Biochemist: This site mixes exposed hydrophobic side chains with acidic groups and open backbone edges, so a binder must cover greasy surface while satisfying polar groups that would otherwise face water. The target is a DUF4352 domain-containing protein from Streptomyces, and the design is an 86-residue minibinder.

Target sequence: MRTRATVSLIAAGLILGLTGCNSNVPEASDKPGDRETTPSAAKSPATKPKSDAPLKLRAGTHWSDTDNDGSHISGTTTALSYIQPATGVDLPNEAADFKNPTWAVLEVKVCADDSSTSVLVAQDPWALGFADDTRLDAPSLSGSGVPKPEYPTGNGALVRAGTCLRGKITFSLEHGTRPATVIYAPMGRDPIEWAVPKV

Starting binder: GTRRLVELALEVSRYMSPEEIERELAGNPKLLERYREVWAIISVAKGEQKSYSEVVKRVSEKLPEYRGELDRLADRLEELLRRARQ

Predicted structure:
Amino acid sequence: MRTRATVSLIAAGLILGLTGCNSNVPEASDKPGDRETTPSAAKSPATKPKSDAPLKLRAGTHWSDTDNDGSHISGTTTALSYIQPATGVDLPNEAADFKNPTWAVLEVKVCADDSSTSVLVAQDPWALGFADDTRLDAPSLSGSGVPKPEYPTGNGALVRAGTCLRGKITFSLEHGTRPATVIYAPMGRDPIEWAVPKV
Amino acid sequence: GTRRLVELALEVSRYMSPEEIERELAGNPKLLERYREVWAIISVAKGEQKSYSEVVKRVSEKLPEYRGELDRLADRLEELLRRARQ
């Protein structure tokens, strides 16, 4: 388990900019006067949205790590675009969990460095984040009625050294709602967020 | 070997859902059980963004006594993949 050290290093160069989170812990009151519950938004969990601003779409995030078997993995992950309402979704409204749905399409790309070994990727670590602190996890909609190319579902896909994989992740949302962020959060790693452009 | 099995499980999943694959394996309960075990390992690893080599290691370490069945599972998955690509 060496991934944690890498995550620390990625944040470390800027950790000094983390604010006084002694976030851990106030539990005594649990909660009445916690600053996170004041107008500035509650930052109860220390691992929650960091103090860092989300990235702009198309900005890549490089990652590097060594897996338990000693294999090196490294690459760049990018949220390329977010479209709502989306075109090209050929599904009836009944496919959504909502009576009055809107469709959204997130396009993402992962590239493995030439020096990386093959890495397994899928939709599963991707999500949309909302201003009320809720999330909508991928996969949401999949199959023949969603826009192509579809980013991997099922068992995922391997990205081999020096190659990229690009694809679309389709979501159903309640009409009138819009996420604030796109989140990439593989289990055990700090989340990466991109801002969804306002309309 | 194990690398072949993992690669086939990943490739066939591009064409068939896990439920479809389980239906094709239902006539062989031992292979179905092995598939479920391999699927569970891959499912965890895909959420962690792990290397292919780590996935292969996890399968090898967890299921070593089933190697003959894993080879038969790989053969069956290859058959399914060929049909799905037609």

Structural biologist: All structures and outcomes here are computed, so experiments might show different binding effects.

Biochemist: What happens with A45S and K46M, in the binder's third helix?

Structural biologist: The pair is strongly disfavored by the calculation. Binder Ala45 only grazes target Leu120, but Lys46 lies along target Leu120, Ala122 and Asn155, forms a salt bridge with Asp124 and hydrogen-bonds to the Gly154 backbone. The variant cannot be placed reliably. Losing the lysine's amine is a plausible cause, though the replacements are not separated.

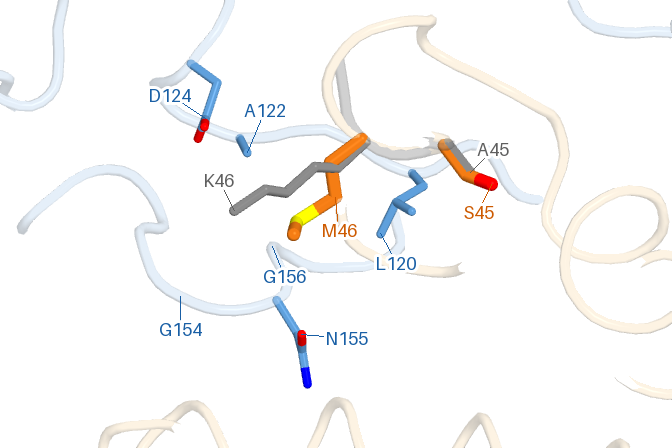
K46M and A45S are overlaid on the earlier pose, with old side chains gray, new ones orange and target residues, including Leu120 and Asp124, blue. Here and below, any dashes link polar atoms that lie close in one sampled model; the description keeps to bonds found in a majority of the models.

Biochemist: And G47Y with E48M, at the end of that helix?

Structural biologist: They are expected to hurt badly. Binder Tyr47 keeps the backbone hydrogen bond to target Met187 and adds a bond to Asp124. Binder Met48 still touches Met187 but loses the backbone bond to target Arg189, and the binder shifts. Perhaps this helix end needs glycine's flexibility, but either replacement could be responsible.

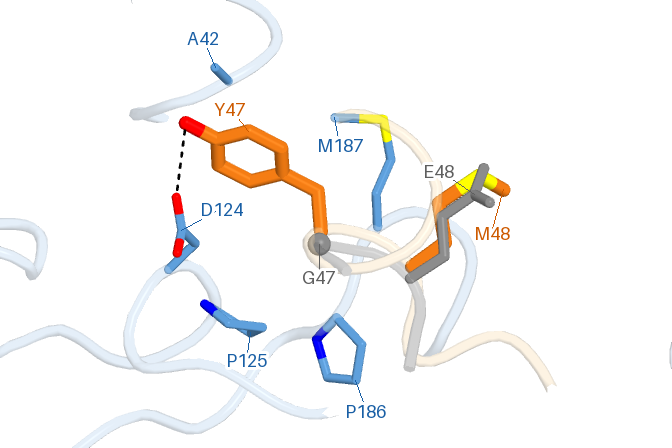
G47Y and E48M are shown near target Asp124 and Met187, with the old binder overlaid on the new pose.

Biochemist: What about Q49E in the following loop?

Structural biologist: It is computed to be highly unfavorable. Binder Gln49 nestles against target Trp63, Val119 and Pro186 and hydrogen-bonds to Tyr184. Glutamate keeps that bond and gains a salt bridge with target Arg189, but leaves Trp63 and Val119. I infer that desolvating a charge here costs more than the bridge repays.

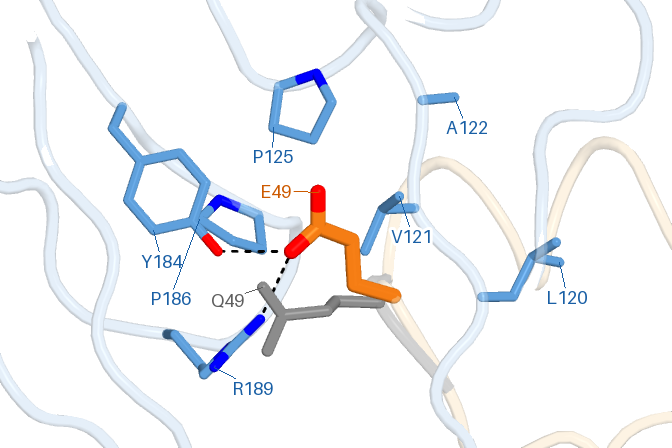
Q49E is shown among target Tyr184, Pro186 and Arg189, in the new pose.

Biochemist: How does K46R fare?

Structural biologist: The prediction is strongly deleterious. Arginine retains the lysine's partners, including target Asp124 and Gly154, while binder Tyr52 loses its packing against target Ser118. These contacts hardly explain so large a penalty, but positive charge alone appears insufficient.

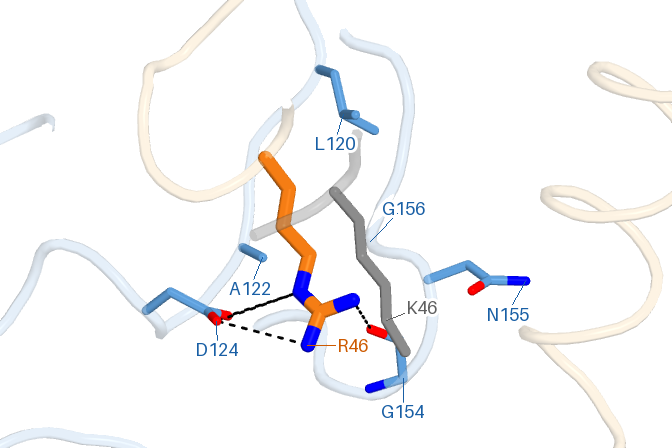
K46R is shown beside target Asp124, Gly154 and Asn155.

Biochemist: Suppose L10F in the first helix comes with Y52R in the fourth?

Structural biologist: The calculation heavily disfavors that combination. Binder Leu10 rests against target Leu120, Asn155 and Leu158; phenylalanine trades Asn155 for Gly156, and binder Ala9 and Lys46 also lose contacts with Asn155. Binder Arg52 keeps the backbone bond to target Ser118 but no longer packs there. The phenyl ring may be too bulky, though its share is unknown.

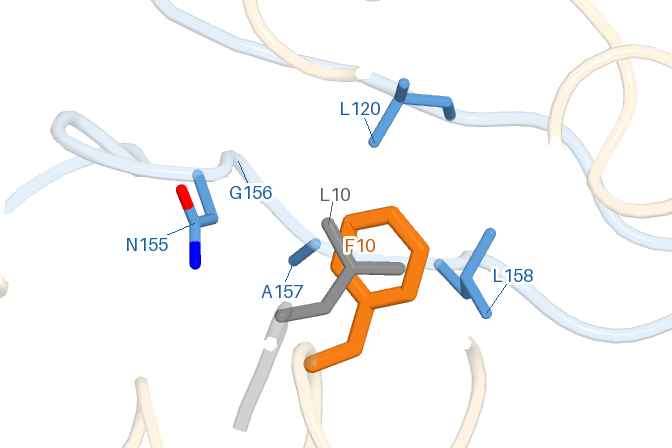
L10F is shown against target Leu120, Asn155 and Leu158.

Biochemist: What does the charge reversal K50E do?

Structural biologist: It is expected to hurt severely. In the binder's loop, Lys50 forms a salt bridge with target Asp67 and pairs its backbone with that of Leu120, despite lying near Arg189. With glutamate, no dependable binding arrangement emerges, plausibly because Asp67 now repels it.

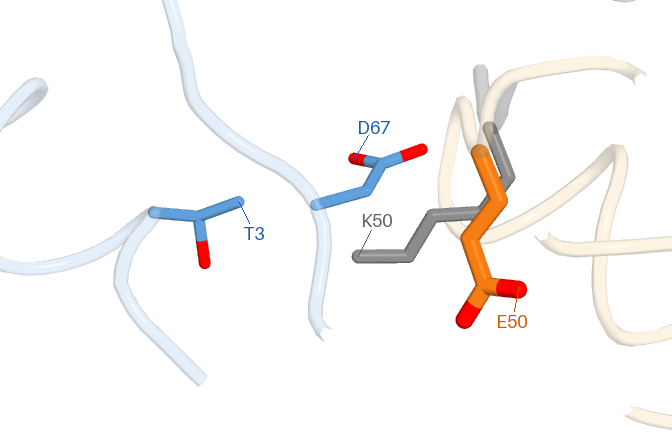
K50E is overlaid on the earlier pose near target Asp67.

Biochemist: And P18F, in the second helix?

Structural biologist: This is predicted to be beneficial, and it replaces the starting design as the running best. Neither side chain makes a consistent target contact. The binder shifts and its Ser53 gains a hydrogen bond to target Asp69, so the effect may be indirect.

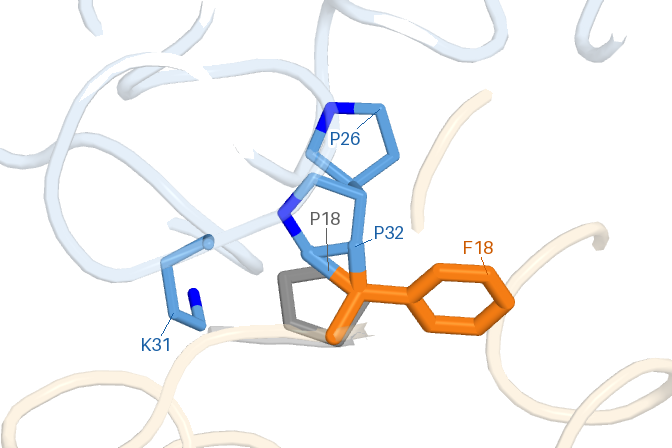
P18F is shown in the new pose with target Pro26, Lys31 and Pro32.

Biochemist: On that background, what about Y52L and E54S?

Structural biologist: The pair is favored, and both are carried forward. Binder Leu52 preserves the backbone bond to target Ser118 and the contact with Leu158. Binder Glu54 sits near the like-charged target Asp69, whereas Ser54 bonds to it through its backbone. The pose adjusts, and binder Lys50 gains a hydrogen bond to target Asn68. Relieved repulsion is a reasonable explanation, but neither replacement can take sole credit.

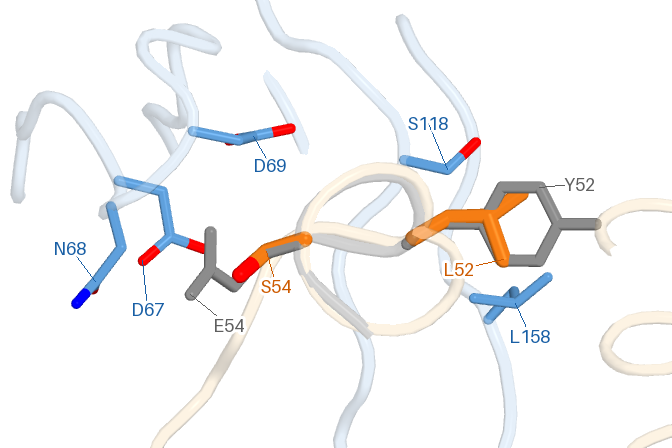
Y52L and E54S are shown with target Asp67, Asp69, Ser118 and Leu158.

Biochemist: How does L10H compare with this running best?

Structural biologist: It is computed to be very unfavorable. Histidine keeps leucine's neighbors and adds a hydrogen bond to the target's Asn155 backbone. However, binder Lys46 loses contact with Asn155, and the running best's salt bridge from binder Glu7 to target Arg160 disappears. A polar ring probably suits target Leu120 and Leu158 poorly.

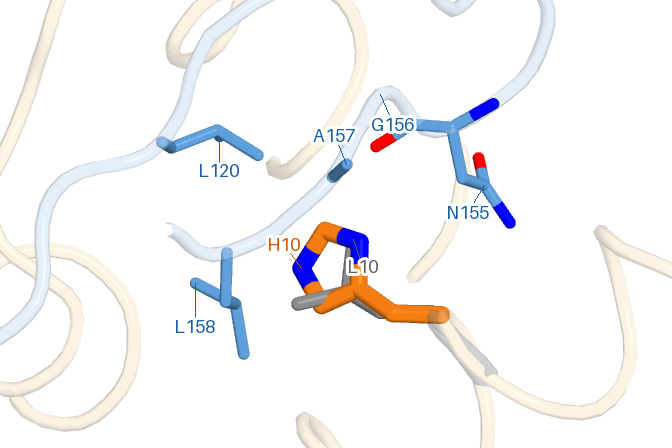
L10H is shown near target Leu120, Asn155 and Leu158.

Biochemist: What about W39T, in the third helix?

Structural biologist: It is predicted to be neutral and is not kept. Binder Trp39 covers target Gly154 and Asn155, while threonine scarcely reaches Asn155. Binder Phe18 now contacts both, which may compensate. The Glu7 bridge is lost here too, suggesting it is dispensable.

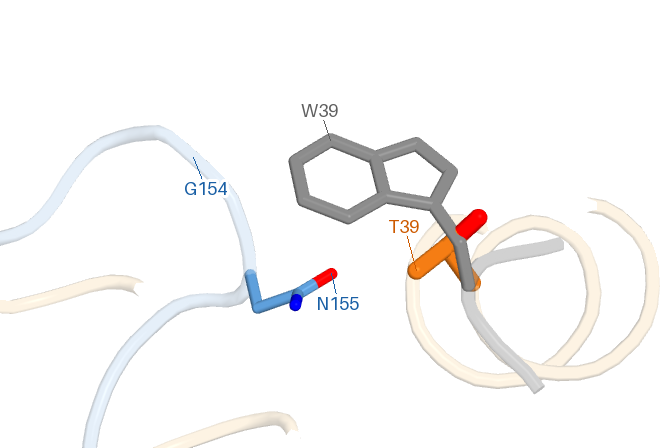
W39T is shown beside target Gly154 and Asn155.

Biochemist: And S54G?

Structural biologist: The calculation disfavors it. The backbone bond to target Asp69 survives, but binder Gln49 loses contact with target Val119, among other small changes. Glycine may destabilize the fourth helix, a cost that contacts would not show directly.

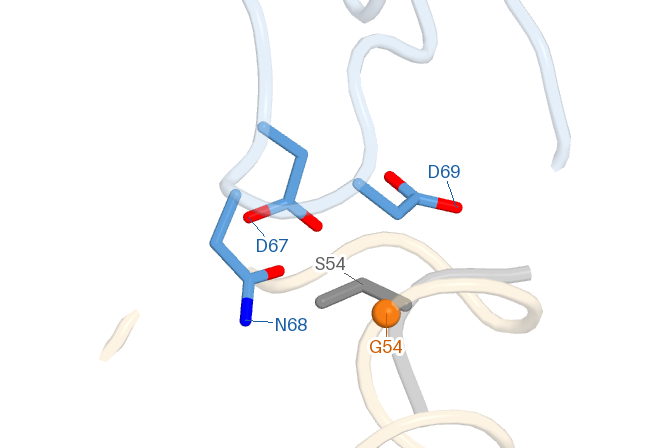
S54G is shown with target Asp67, Asn68 and Asp69.

Biochemist: What if K46M is paired with E48D?

Structural biologist: That variant is predicted to be strongly deleterious. Binder Met46 still touches target Ala122 and Asn155 but loses the polar links to Asp124 and Gly154. Binder Asp48 contacts target Met187 and lacks the backbone bond to Arg189, and the pose moves. This fits a need for lysine, although methionine again comes with another replacement.

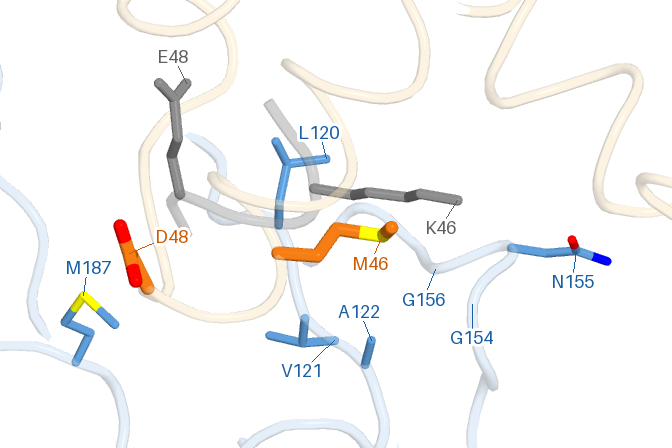
K46M and E48D are shown near target Ala122, Asn155 and Met187.

Biochemist: How about L10N?

Structural biologist: It is expected to hurt. Asparagine hydrogen-bonds to the target backbone at Asn155 and Gly156 and touches Ala157 and Leu158, but gives up Leu120. As with histidine, added hydrogen bonding apparently cannot replace a nonpolar side chain.

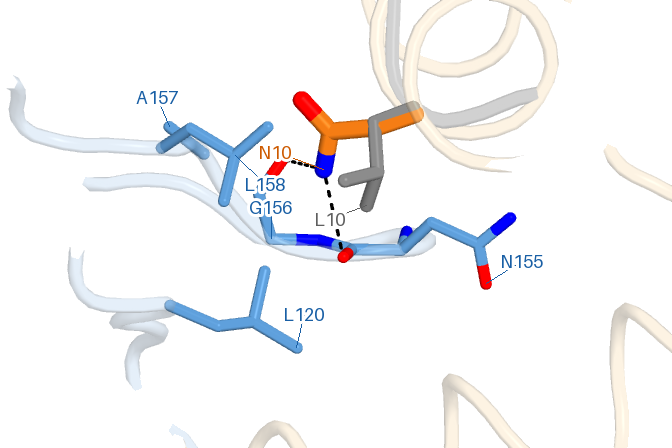
L10N is shown in the new pose with target Leu120, Asn155 and Gly156.

Biochemist: What comes of S17Q, in a loop, with V55A in the fourth helix?

Structural biologist: Together they are sharply disfavored. Binder position 17 has no lasting target contact either way, and position 55 only brushes target Leu120. Yet the binder shifts, and its Leu10 and Ile42 lose contact with target Asn155. Valine might support the binder's fold, but the cause is unresolved.

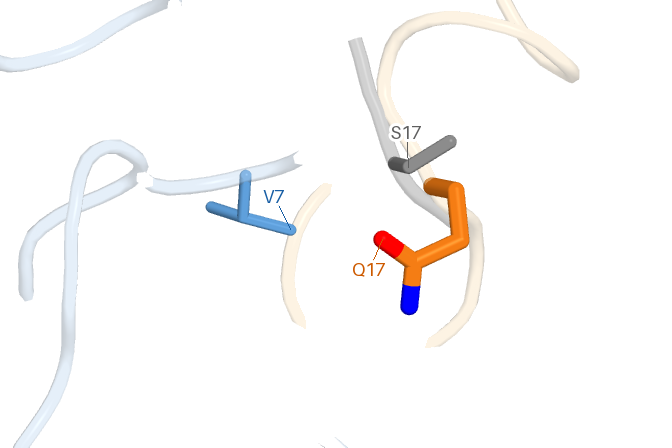
S17Q is shown in the new pose with target Val7.

Biochemist: And E20M, in the second helix?

Structural biologist: The computed effect is neutral, so the running best stands. Neither residue engages the target consistently, which fits the lack of change.

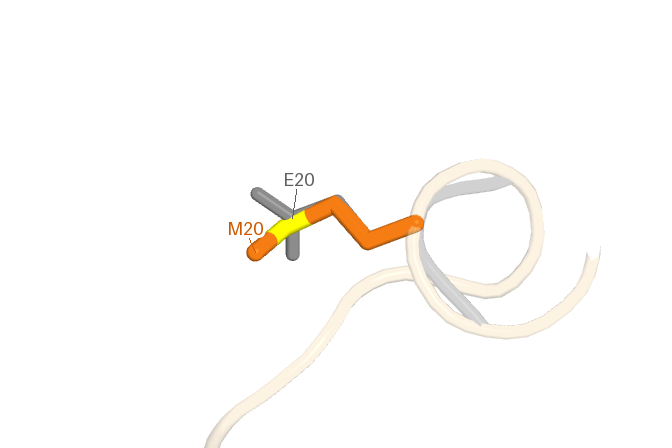
E20M is shown in the new pose, with no target residue close enough to draw.

Biochemist: What does L10I do?

Structural biologist: It is computed to be favorable and joins the running best. Isoleucine keeps target Leu120 and Leu158 and exchanges Asn155 for Ala157. Binder Ser13 gains contact with target Gly154 and a hydrogen bond to the Asn155 backbone, although Lys50 loses its bond to target Asn68. Branching nearer the backbone may fit this patch better while keeping it hydrophobic.

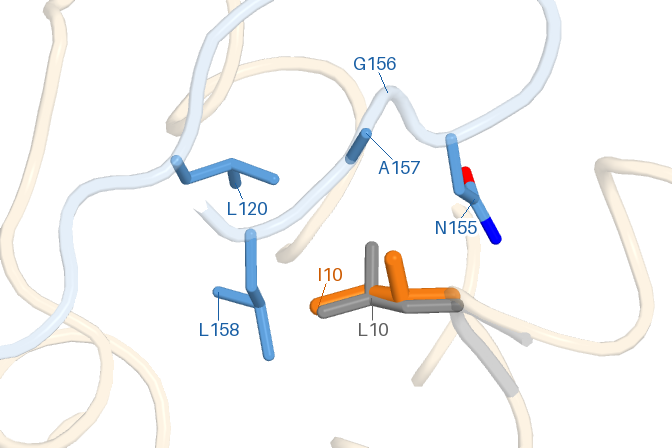
L10I is shown in the new pose against target Leu120, Ala157 and Leu158.

Biochemist: How do A40N and V55Y fare together?

Structural biologist: They are predicted to be deleterious. Binder position 40, in the third helix, has no regular target partner before or after. Tyr55 reaches target Leu120 more fully than valine, but binder Gln49 loses target Trp63, and Glu48 loses its backbone bond to target Arg189. The added bulk may disturb the loop, though Asn40 could also contribute.

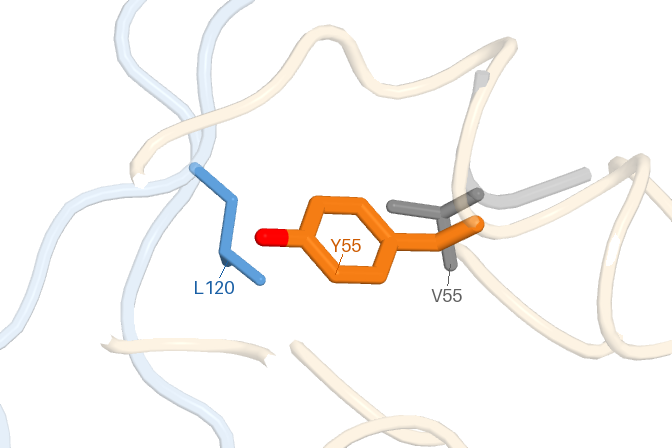
V55Y is shown beside target Leu120.

Biochemist: And W39L?

Structural biologist: It is expected neither to help nor to hurt, and tryptophan stays. Leucine makes only glancing contact with target Asn155, while binder Phe18 again picks up Gly154 and Asn155. As with threonine, the phenylalanine may fill in.

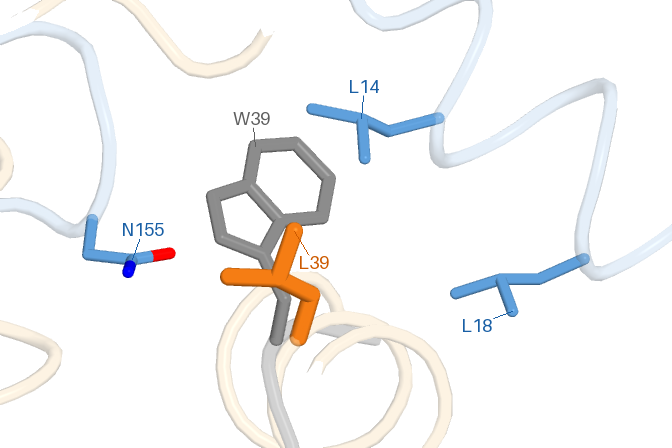
W39L is shown in the new pose with target Leu14, Leu18 and Asn155.

Biochemist: Which design is best overall?

Structural biologist: The one carrying L10I, P18F, Y52L and E54S, which is strongly favored over the start and has a confidently predicted interface.

Its sequence is: GTRRLVELAIEVSRYMSFEEIERELAGNPKLLERYREVWAIISVAKGEQKSLSSVVKRVSEKLPEYRGELDRLADRLEELLRRARQ

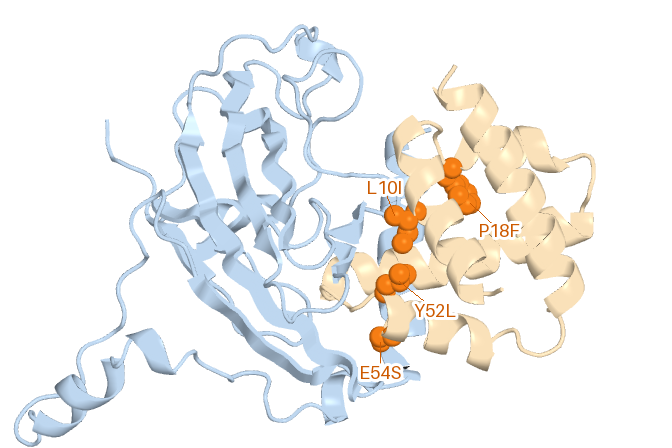
The final complex is shown with the target pale blue, the binder pale orange and side chains that differ from the start as orange spheres.

Biochemist: So what does this target want from a binder?

Structural biologist: The predictions favor an interface built around binder positions 46 to 54. Lys46 reaches target Asp124 and Gly154, neutral Gln49 fits beside target Trp63 and Tyr184, and Lys50 pairs with target Asp67. The backbones of binder Gly47, Lys50 and Leu52 bond to target Met187, Leu120 and Ser118, respectively. Leucine at 52 and serine at 54 are favored together, leaving no acid at 54 beside target Asp69.

Binder position 10 does best with an aliphatic side chain, especially isoleucine, against target Leu120 and Leu158. Phenylalanine is preferred to proline at 18, and in its presence position 39 tolerates smaller residues. The predictions argue against acids at 49 or 50, polar residues at 10, glycine at 54 and even arginine at 46. An extra hydrogen bond or salt bridge is not enough to make a replacement favorable when the side chain suits its surroundings poorly.